# Minibinder variants against a bacterial STAS domain-containing protein

Target sequence: MLNVIKEQKDAALLVRLVGSIEEGVQFEQLLGNVPAELIVNCKEVPRINSVGVKAWIRYFQSLQTKGVRLRFVECSSAIIEQVNLISNFVPADSVESFFVPFACTKCKSELLGLYSSAAIKKLQGNVPAQTCPKCGGSAEFDDIPEEYFGFLTR

Starting binder: SAEKIEELLDEFIEAYEAGDEERALEVAGEIKEEVVRTDKSGEAGKREHRLSLFIERMKFFGMSDPDFDSVVEDFVIFVRRVIRSLQ

Predicted structure:
Amino acid sequence: MLNVIKEQKDAALLVRLVGSIEEGVQFEQLLGNVPAELIVNCKEVPRINSVGVKAWIRYFQSLQTKGVRLRFVECSSAIIEQVNLISNFVPADSVESFFVPFACTKCKSELLGLYSSAAIKKLQGNVPAQTCPKCGGSAEFDDIPEEYFGFLTR
Amino acid sequence: SAEKIEELLDEFIEAYEAGDEERALEVAGEIKEEVVRTDKSGEAGKREHRLSLFIERMKFFGMSDPDFDSVVEDFVIFVRRVIRSLQ
Repeated sequence: MLNVIKEQKDAALLVRLVGSIEEGVQFEQLLGNVPAELIVNCKEVPRINSVGVKAWIRYFQSLQTKGVRLRFVECSSAIIEQVNLISNFVPADSVESFFVPFACTKCKSELLGLYSSAAIKKLQGNVPAQTCPKCGGSAEFDDIPEEYFGFLTR
Repeated sequence: SAEKIEELLDEFIEAYEAGDEERALEVAGEIKEEVVRTDKSGEAGKREHRLSLFIERMKFFGMSDPDFDSVVEDFVIFVRRVIRSLQ
């Protein structure tokens, strides 16, 4: 079930998507009237299925057609996965920040780091190791750079 | 092998361009199987998952949906990256 938390932020609307995107999602009803700029926080979207993906594409493309400027922030790995799978999932260059997965090489703990798209581009996908907060070991990027960051070089 | 995957990708593209949805999806499944068979890195599981998602999306949308073309574009790019990494 998807819930939406809304906050007016100057001339923009900030919406936080919370939960899974699946059958029965009705974005128009959840978001209501949308101004010329919409910021979509995707941090708390753990899953989206094929029905959800279709609903997402139809809705956000309709907003883009109306001239709404879309900015996607703090995208979960589930959302980044869809961005990489379907080139029209979001407008080009509209993902501003997203989570990057790491795994500790010592204790195998998983952790996430939040990065801007600009920072990843500057690093050319070479995300440095992090200190594991659990054991102090080295936590390394836990995906394939060309695949996870593929959307940034389209 | 990477060479077999490349041959299968050519078959997929031919089927897609011919409008043969059933054949394109069948070949996409063969690509997935060959990638899993060929990729001996620790990343084969991630690639299998992603290829399964591509196929699921293609099946769900179908060729009459313009979103199908977007999935195919990224599928082809993804497979080409896999081929490059296995050579």

All structures and binding effects here are computed predictions, and none was measured.

## Target Glu146 and Ser50 and their neighbours

Is the variant with Arg47Tyr and Arg81Tyr predicted to be the better binder? No, it is predicted to be far worse than the starting sequence, which remains the parent sequence (the best so far). On binder helix 3, Tyr47 still rests on target Ile144 but loses arginine's salt bridge to target Glu147. On helix 4, Tyr81 meets target Ile144 and Glu146 but gives up a hydrogen bond to the latter's backbone. Removing two positive charges beside an acidic surface is a plausible cause, though neither mutation is tested alone.

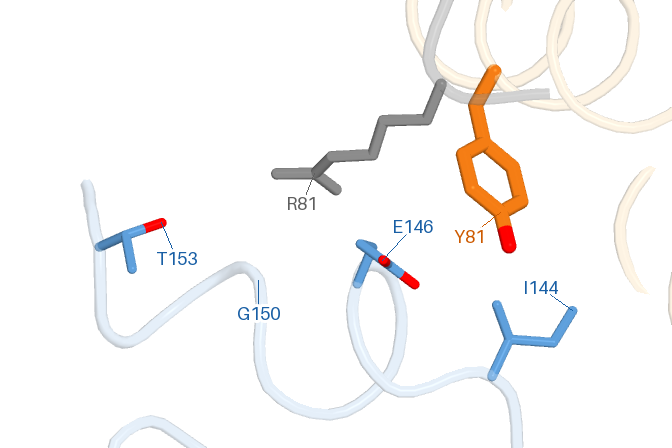
Arg81Tyr, with the old side chain gray, the new one orange, and target Ile144, Glu146, Gly150 and Thr153 blue. The close-ups each come from a single predicted structure, whose polar contacts are dashed; the text goes by what most predictions agree on, which may be fewer bonds.

Does Phe60Asn make this a better binder? No, a worse one, by prediction. The phenylalanine ring on helix 3 covers target Ser50, Val51 and Lys54, whereas asparagine reaches only Ser50. Binder Phe61 and Asp67 also lose contacts, so reduced packing probably contributes.

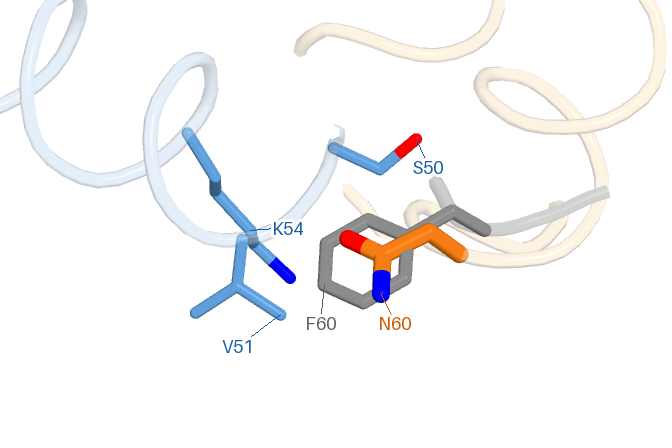
Phe60Asn beside target Ser50, Val51 and Lys54.

Is Arg81Pro an upgrade or a downgrade for binding? Neither: it is a predicted sideways move, and the parent sequence stays. Proline gives up arginine's hold on target Glu146 and finds no stable partner, suggesting that this contact contributes little.

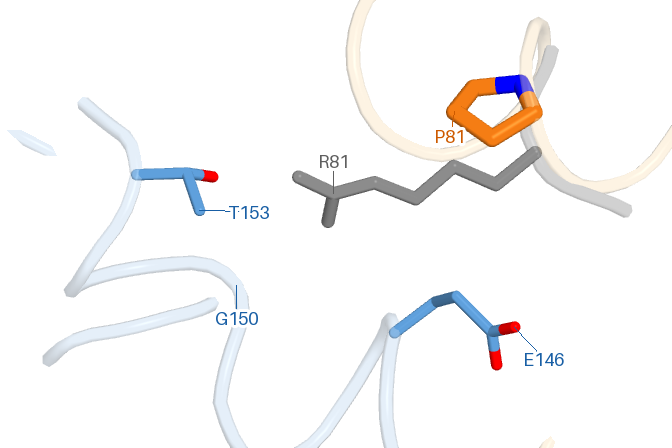
Arg81Pro beside target Glu146, Gly150 and Thr153.

Does binding get worse or better with Phe60Asp and Val71Phe together? Most likely neither, the prediction says, and the pair is set aside. Asp60 loses the ring's contacts with target Val51 and Lys54 but hydrogen bonds to Ser50. Phe71, on helix 4, lies against target Ile86 as valine does. Either the new bond or the larger side chain at 71 might offset the lost packing.

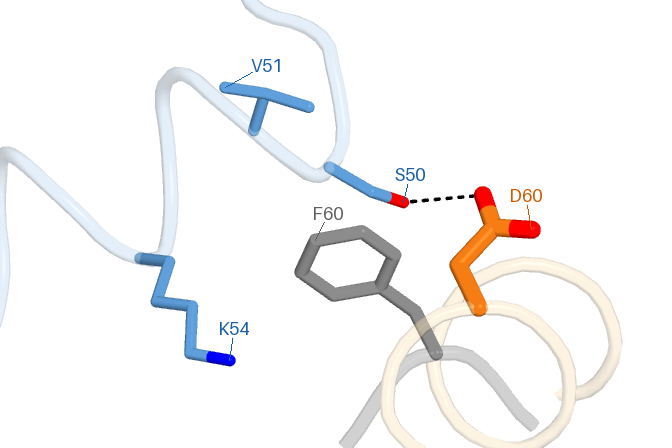
Phe60Asp beside target Ser50, Val51 and Lys54.

True or false: the Arg81Lys variant binds less tightly than the parent sequence. False; predicted binding is roughly equal, and arginine stays. Lysine retains the charge but only grazes target Glu146 and Gly150. As with proline, the backbone hydrogen bond appears dispensable.

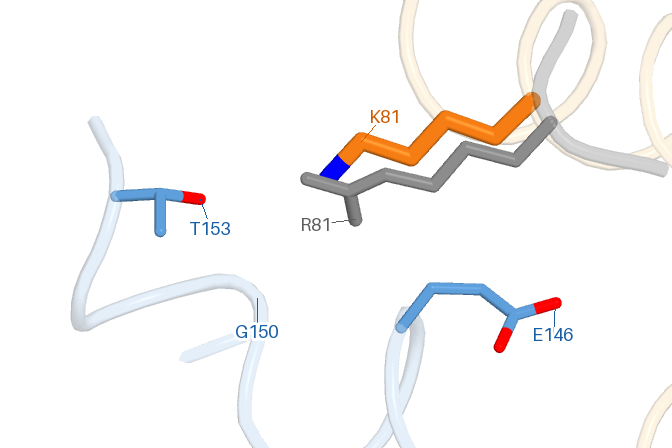
Arg81Lys beside target Glu146, Gly150 and Thr153.

## The target loops around Asn88 and Asp143

Does Ser70Leu favour binding or disfavour it? Neither, the prediction suggests, so it is not kept. Serine on helix 4 only skims the target from Leu85 to Asn88. Leucine reaches far enough to lean on target Asn88, while binder Asp67 loses touch with target Ile57. A new contact need not bring a net gain.

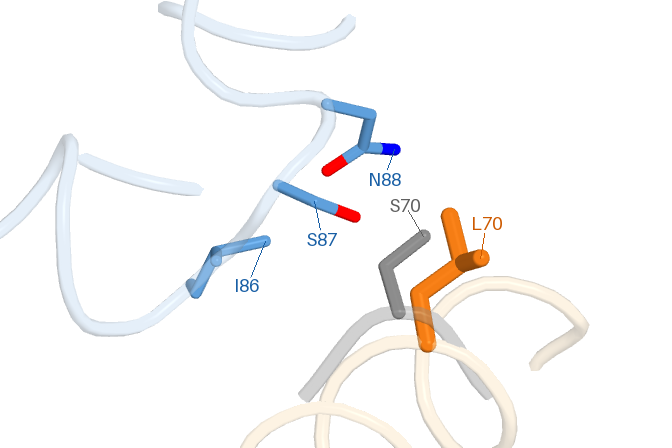
Ser70Leu beside target Ile86, Ser87 and Asn88.

Is the Arg50His variant predicted to be the better binder? No, it is predicted to be worse. Arg50, on helix 3, forms salt bridges with target Asp143 and Glu147. Histidine, shorter and mostly uncharged at neutral pH, hardly reaches either, which probably explains the decline.

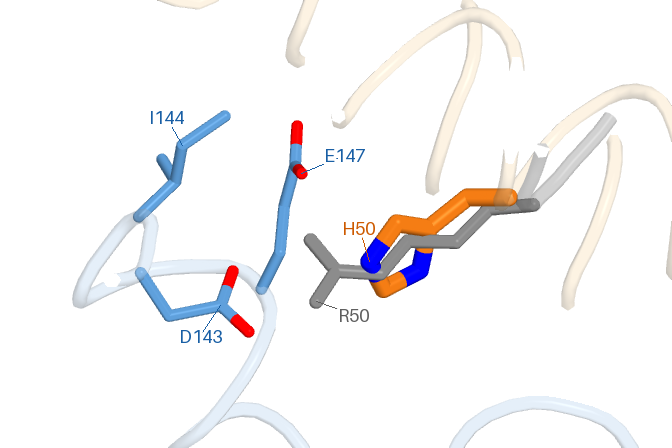
Arg50His beside target Asp143, Ile144 and Glu147.

Do Arg50Leu and Leu53Tyr make this a better binder? No, the prediction is for a far worse one. Leucine cannot replace the salt bridges of Arg50, and tyrosine may crowd the spot where binder Leu53 fits against target Glu81 and Leu85. Both ideas are inferences from the parent structure, because this variant cannot be placed reliably on the target.

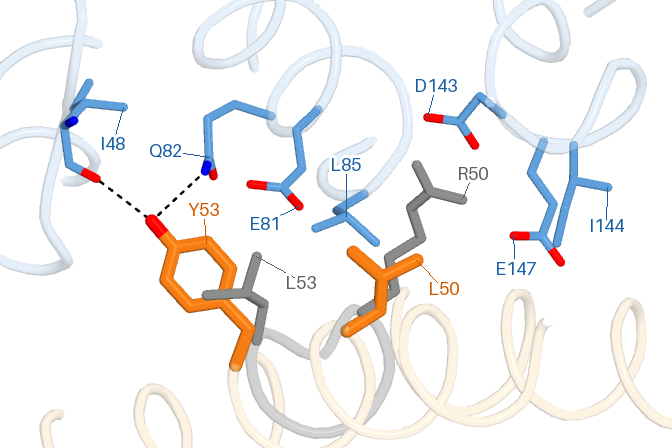
Arg50Leu and Leu53Tyr, with target residues including Glu81, Leu85, Asp143 and Glu147.

Is Asp67Val an upgrade or a downgrade? A predicted upgrade, and it enters the parent sequence. Aspartate on helix 4 makes a salt bridge to target Lys54, hydrogen bonds to Asn88 and touches Ile57; valine keeps only the Ile57 contact. Nearby, binder Phe61 trades target Ile86 for Val53, and binder Asp65 loses its bridge to target Lys54. A nonpolar side chain probably suits this partly hydrophobic patch, where stripping water from a carboxylate may cost more than its bonds repay.

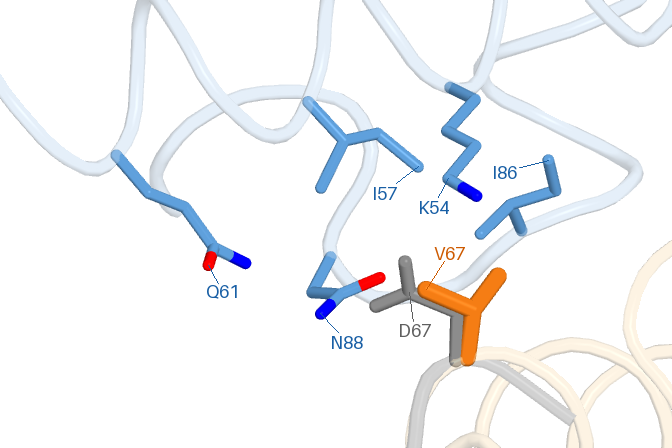
Asp67Val beside target Lys54, Ile57, Ile86 and Asn88.

Does binding get worse or better with Arg50Pro? Far worse, according to the prediction, which yields no trustworthy bound arrangement. Proline removes the charge that pairs with target Asp143 and Glu147, and it may also distort helix 3. Histidine, leucine and proline at this position all lack arginine's long, positively charged side chain.

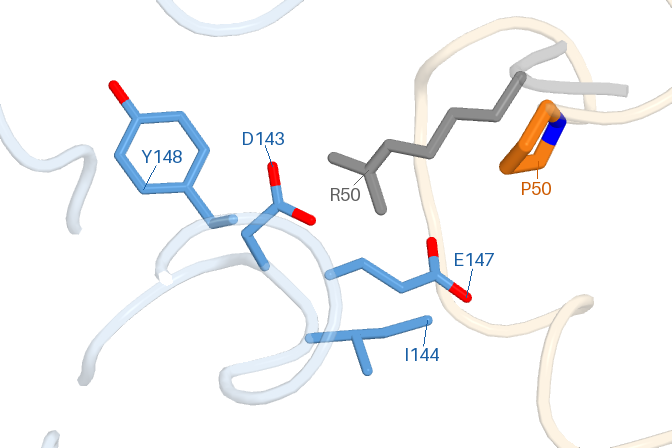
Arg50Pro with target Asp143, Ile144, Glu147 and Tyr148.

True or false: the variant with Glu43Phe and Arg81Leu binds less tightly than the parent sequence. False; it is predicted to bind more tightly, and both mutations are carried forward. On helix 3, Glu43 touches target Ile144, whereas Phe43 spreads over Asp143 as well, and binder Lys46 gains a hydrogen bond to the backbone of target Asp142. Arg81, which in this parent contacts target Gly150 and Thr153, gives way to a leucine lying along target Glu146 and Glu147. Broader packing and removal of an acid facing acids could both help, but the credit cannot be divided between the mutations.

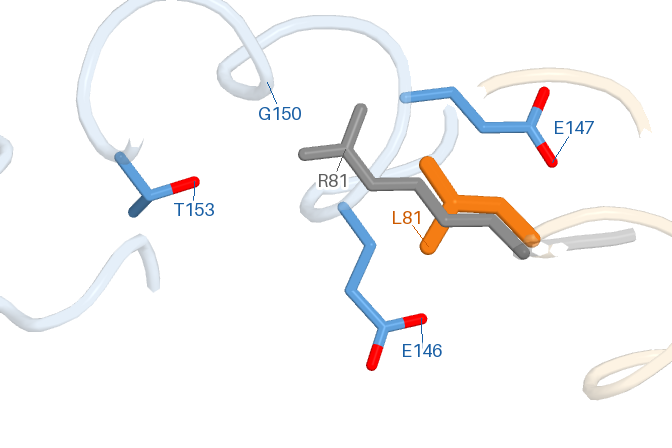
Arg81Leu beside target Glu146, Glu147, Gly150 and Thr153.

## Binder helix 4 and its surroundings

Does Val71Leu favour binding or disfavour it? Neither, as modelled, and valine stays. Both side chains nestle against target Ile86, so the extra carbon seems to add little to an existing hydrophobic contact.

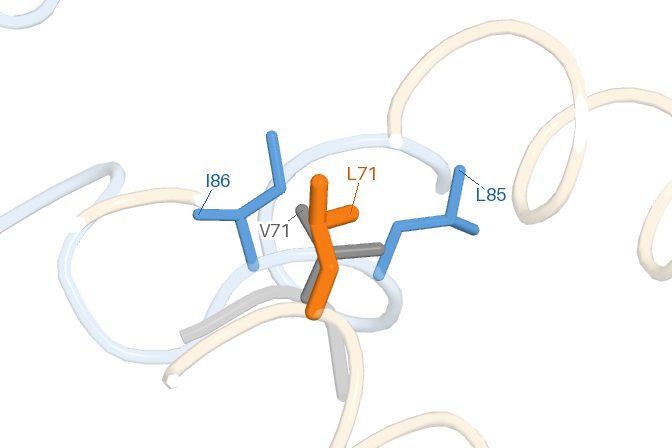
Val71Leu beside target Leu85 and Ile86.

Is the Phe78Tyr variant predicted to be the better binder? No, it is predicted to be comparable and is not adopted. The ring still lies on target Glu147, and the new hydroxyl hydrogen bonds to it. That bond may merely replace one that water would supply.

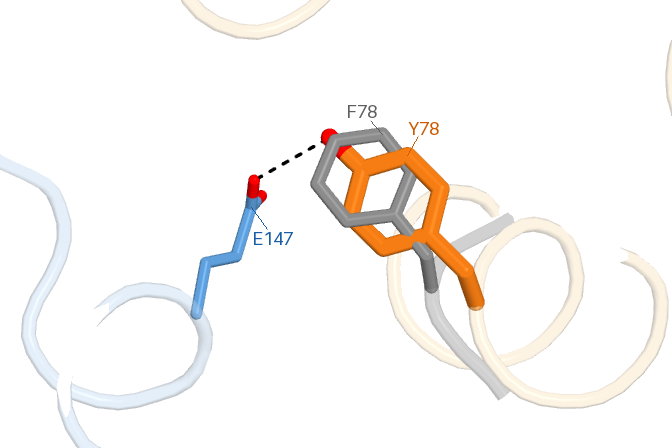
Phe78Tyr beside target Glu147.

Does Val71Arg make this a better binder? No, it is computed to be a worse one. Arginine keeps the contact with target Ile86 and adds a hydrogen bond to Asn88, while binder Ser70 loses its own bond to that residue. Since leucine is tolerated here, as is phenylalanine alongside Phe60Asp, the likely problem is charge at a hydrophobic contact rather than size alone.

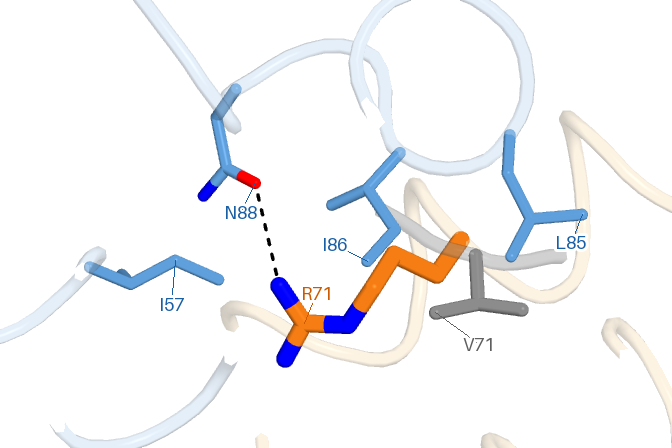
Val71Arg beside target Ile57, Leu85, Ile86 and Asn88.

Is the variant with Glu56Leu and Val82Lys an upgrade or a downgrade? Neither; predicted binding is similar, leaving the parent sequence unchanged. On helix 3, Leu56 loses glutamate's hydrogen bond to target Ser50. On helix 4, Val82 only brushes target Glu147, and lysine makes no lasting contact. Both positions appear peripheral, although opposing effects could cancel.

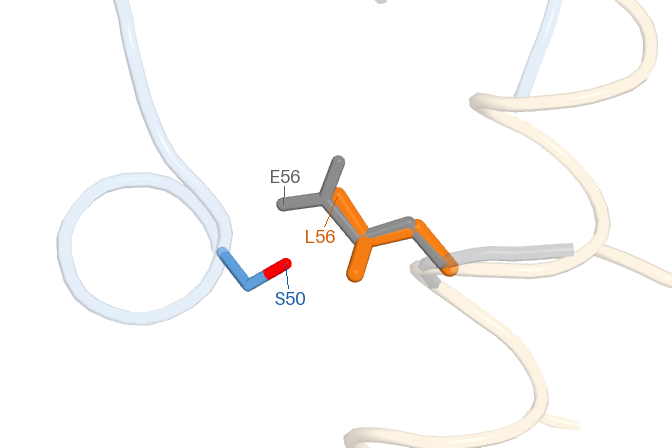
Glu56Leu beside target Ser50.

Does binding get worse or better with Asp74Asn? Better, the prediction says, and the mutation is kept. Aspartate hydrogen bonds to the backbone of target Ile86 and Ser87 and forms a salt bridge with Arg154. Asparagine gives up that bridge and bonds to target Ser87 and the backbone of Leu85. Unlike a carboxylate, its amide can donate a hydrogen bond, which may fit this loop better. Binder Lys46 and Arg50 also gain salt bridges to target Asp143 and Glu81, respectively.

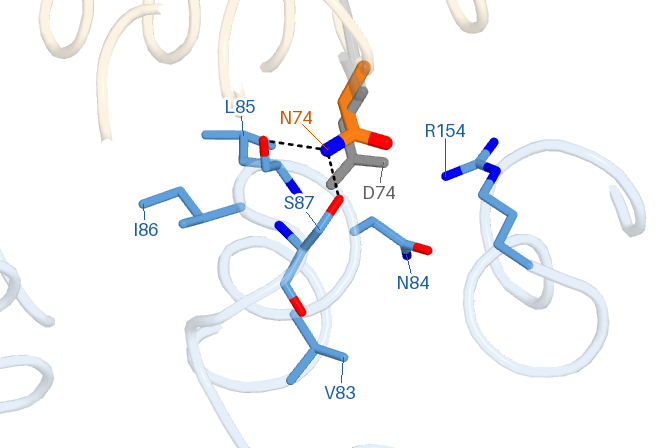
Asp74Asn beside target Asn84, Leu85, Ile86, Ser87 and Arg154.

## The whole interface

The best design carries Glu43Phe, Asp67Val, Asp74Asn and Arg81Leu. It is predicted to bind far better than the starting sequence, with a confidently modelled interface.

Final binder: SAEKIEELLDEFIEAYEAGDEERALEVAGEIKEEVVRTDKSGFAGKREHRLSLFIERMKFFGMSDPVFDSVVENFVIFVRLVIRSLQ

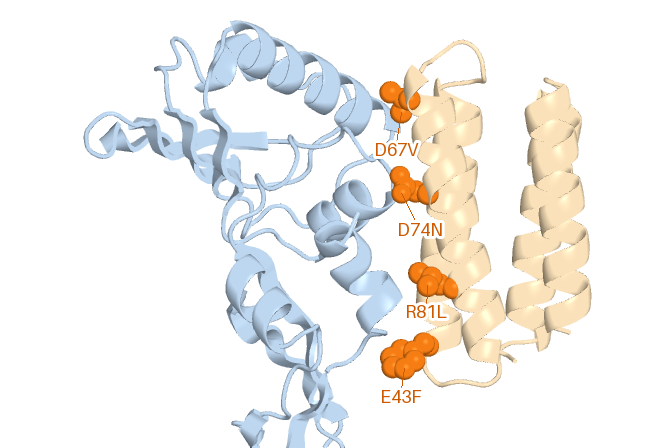
The final complex, with the target pale blue, the binder pale orange and side chains that differ from the start as orange spheres.

The predictions favour positive side chains at binder positions 46, 47 and 50, facing target Asp142, Asp143 and Glu147, with the clearest evidence for Arg50. Flanking them, nonpolar Phe43 and Leu81 are favoured as a pair. Hydrophobic residues suit the other end of the site: Val67 against target Ile57, and valine or leucine at 71 against target Ile86. Binder Leu53 and Phe54 cover target Leu85, while binder Phe60 and Phe61 cover the helix from target Ser50 to Lys54. At binder position 74, a neutral amide is preferred to an acid.

The predictions argue against replacing binder Arg50, exchanging both Arg47 and Arg81 for tyrosine, or placing asparagine at 60 or arginine at 71. Extra bulk at 70 and an extra hydrogen bond at 78 bring no predicted gain.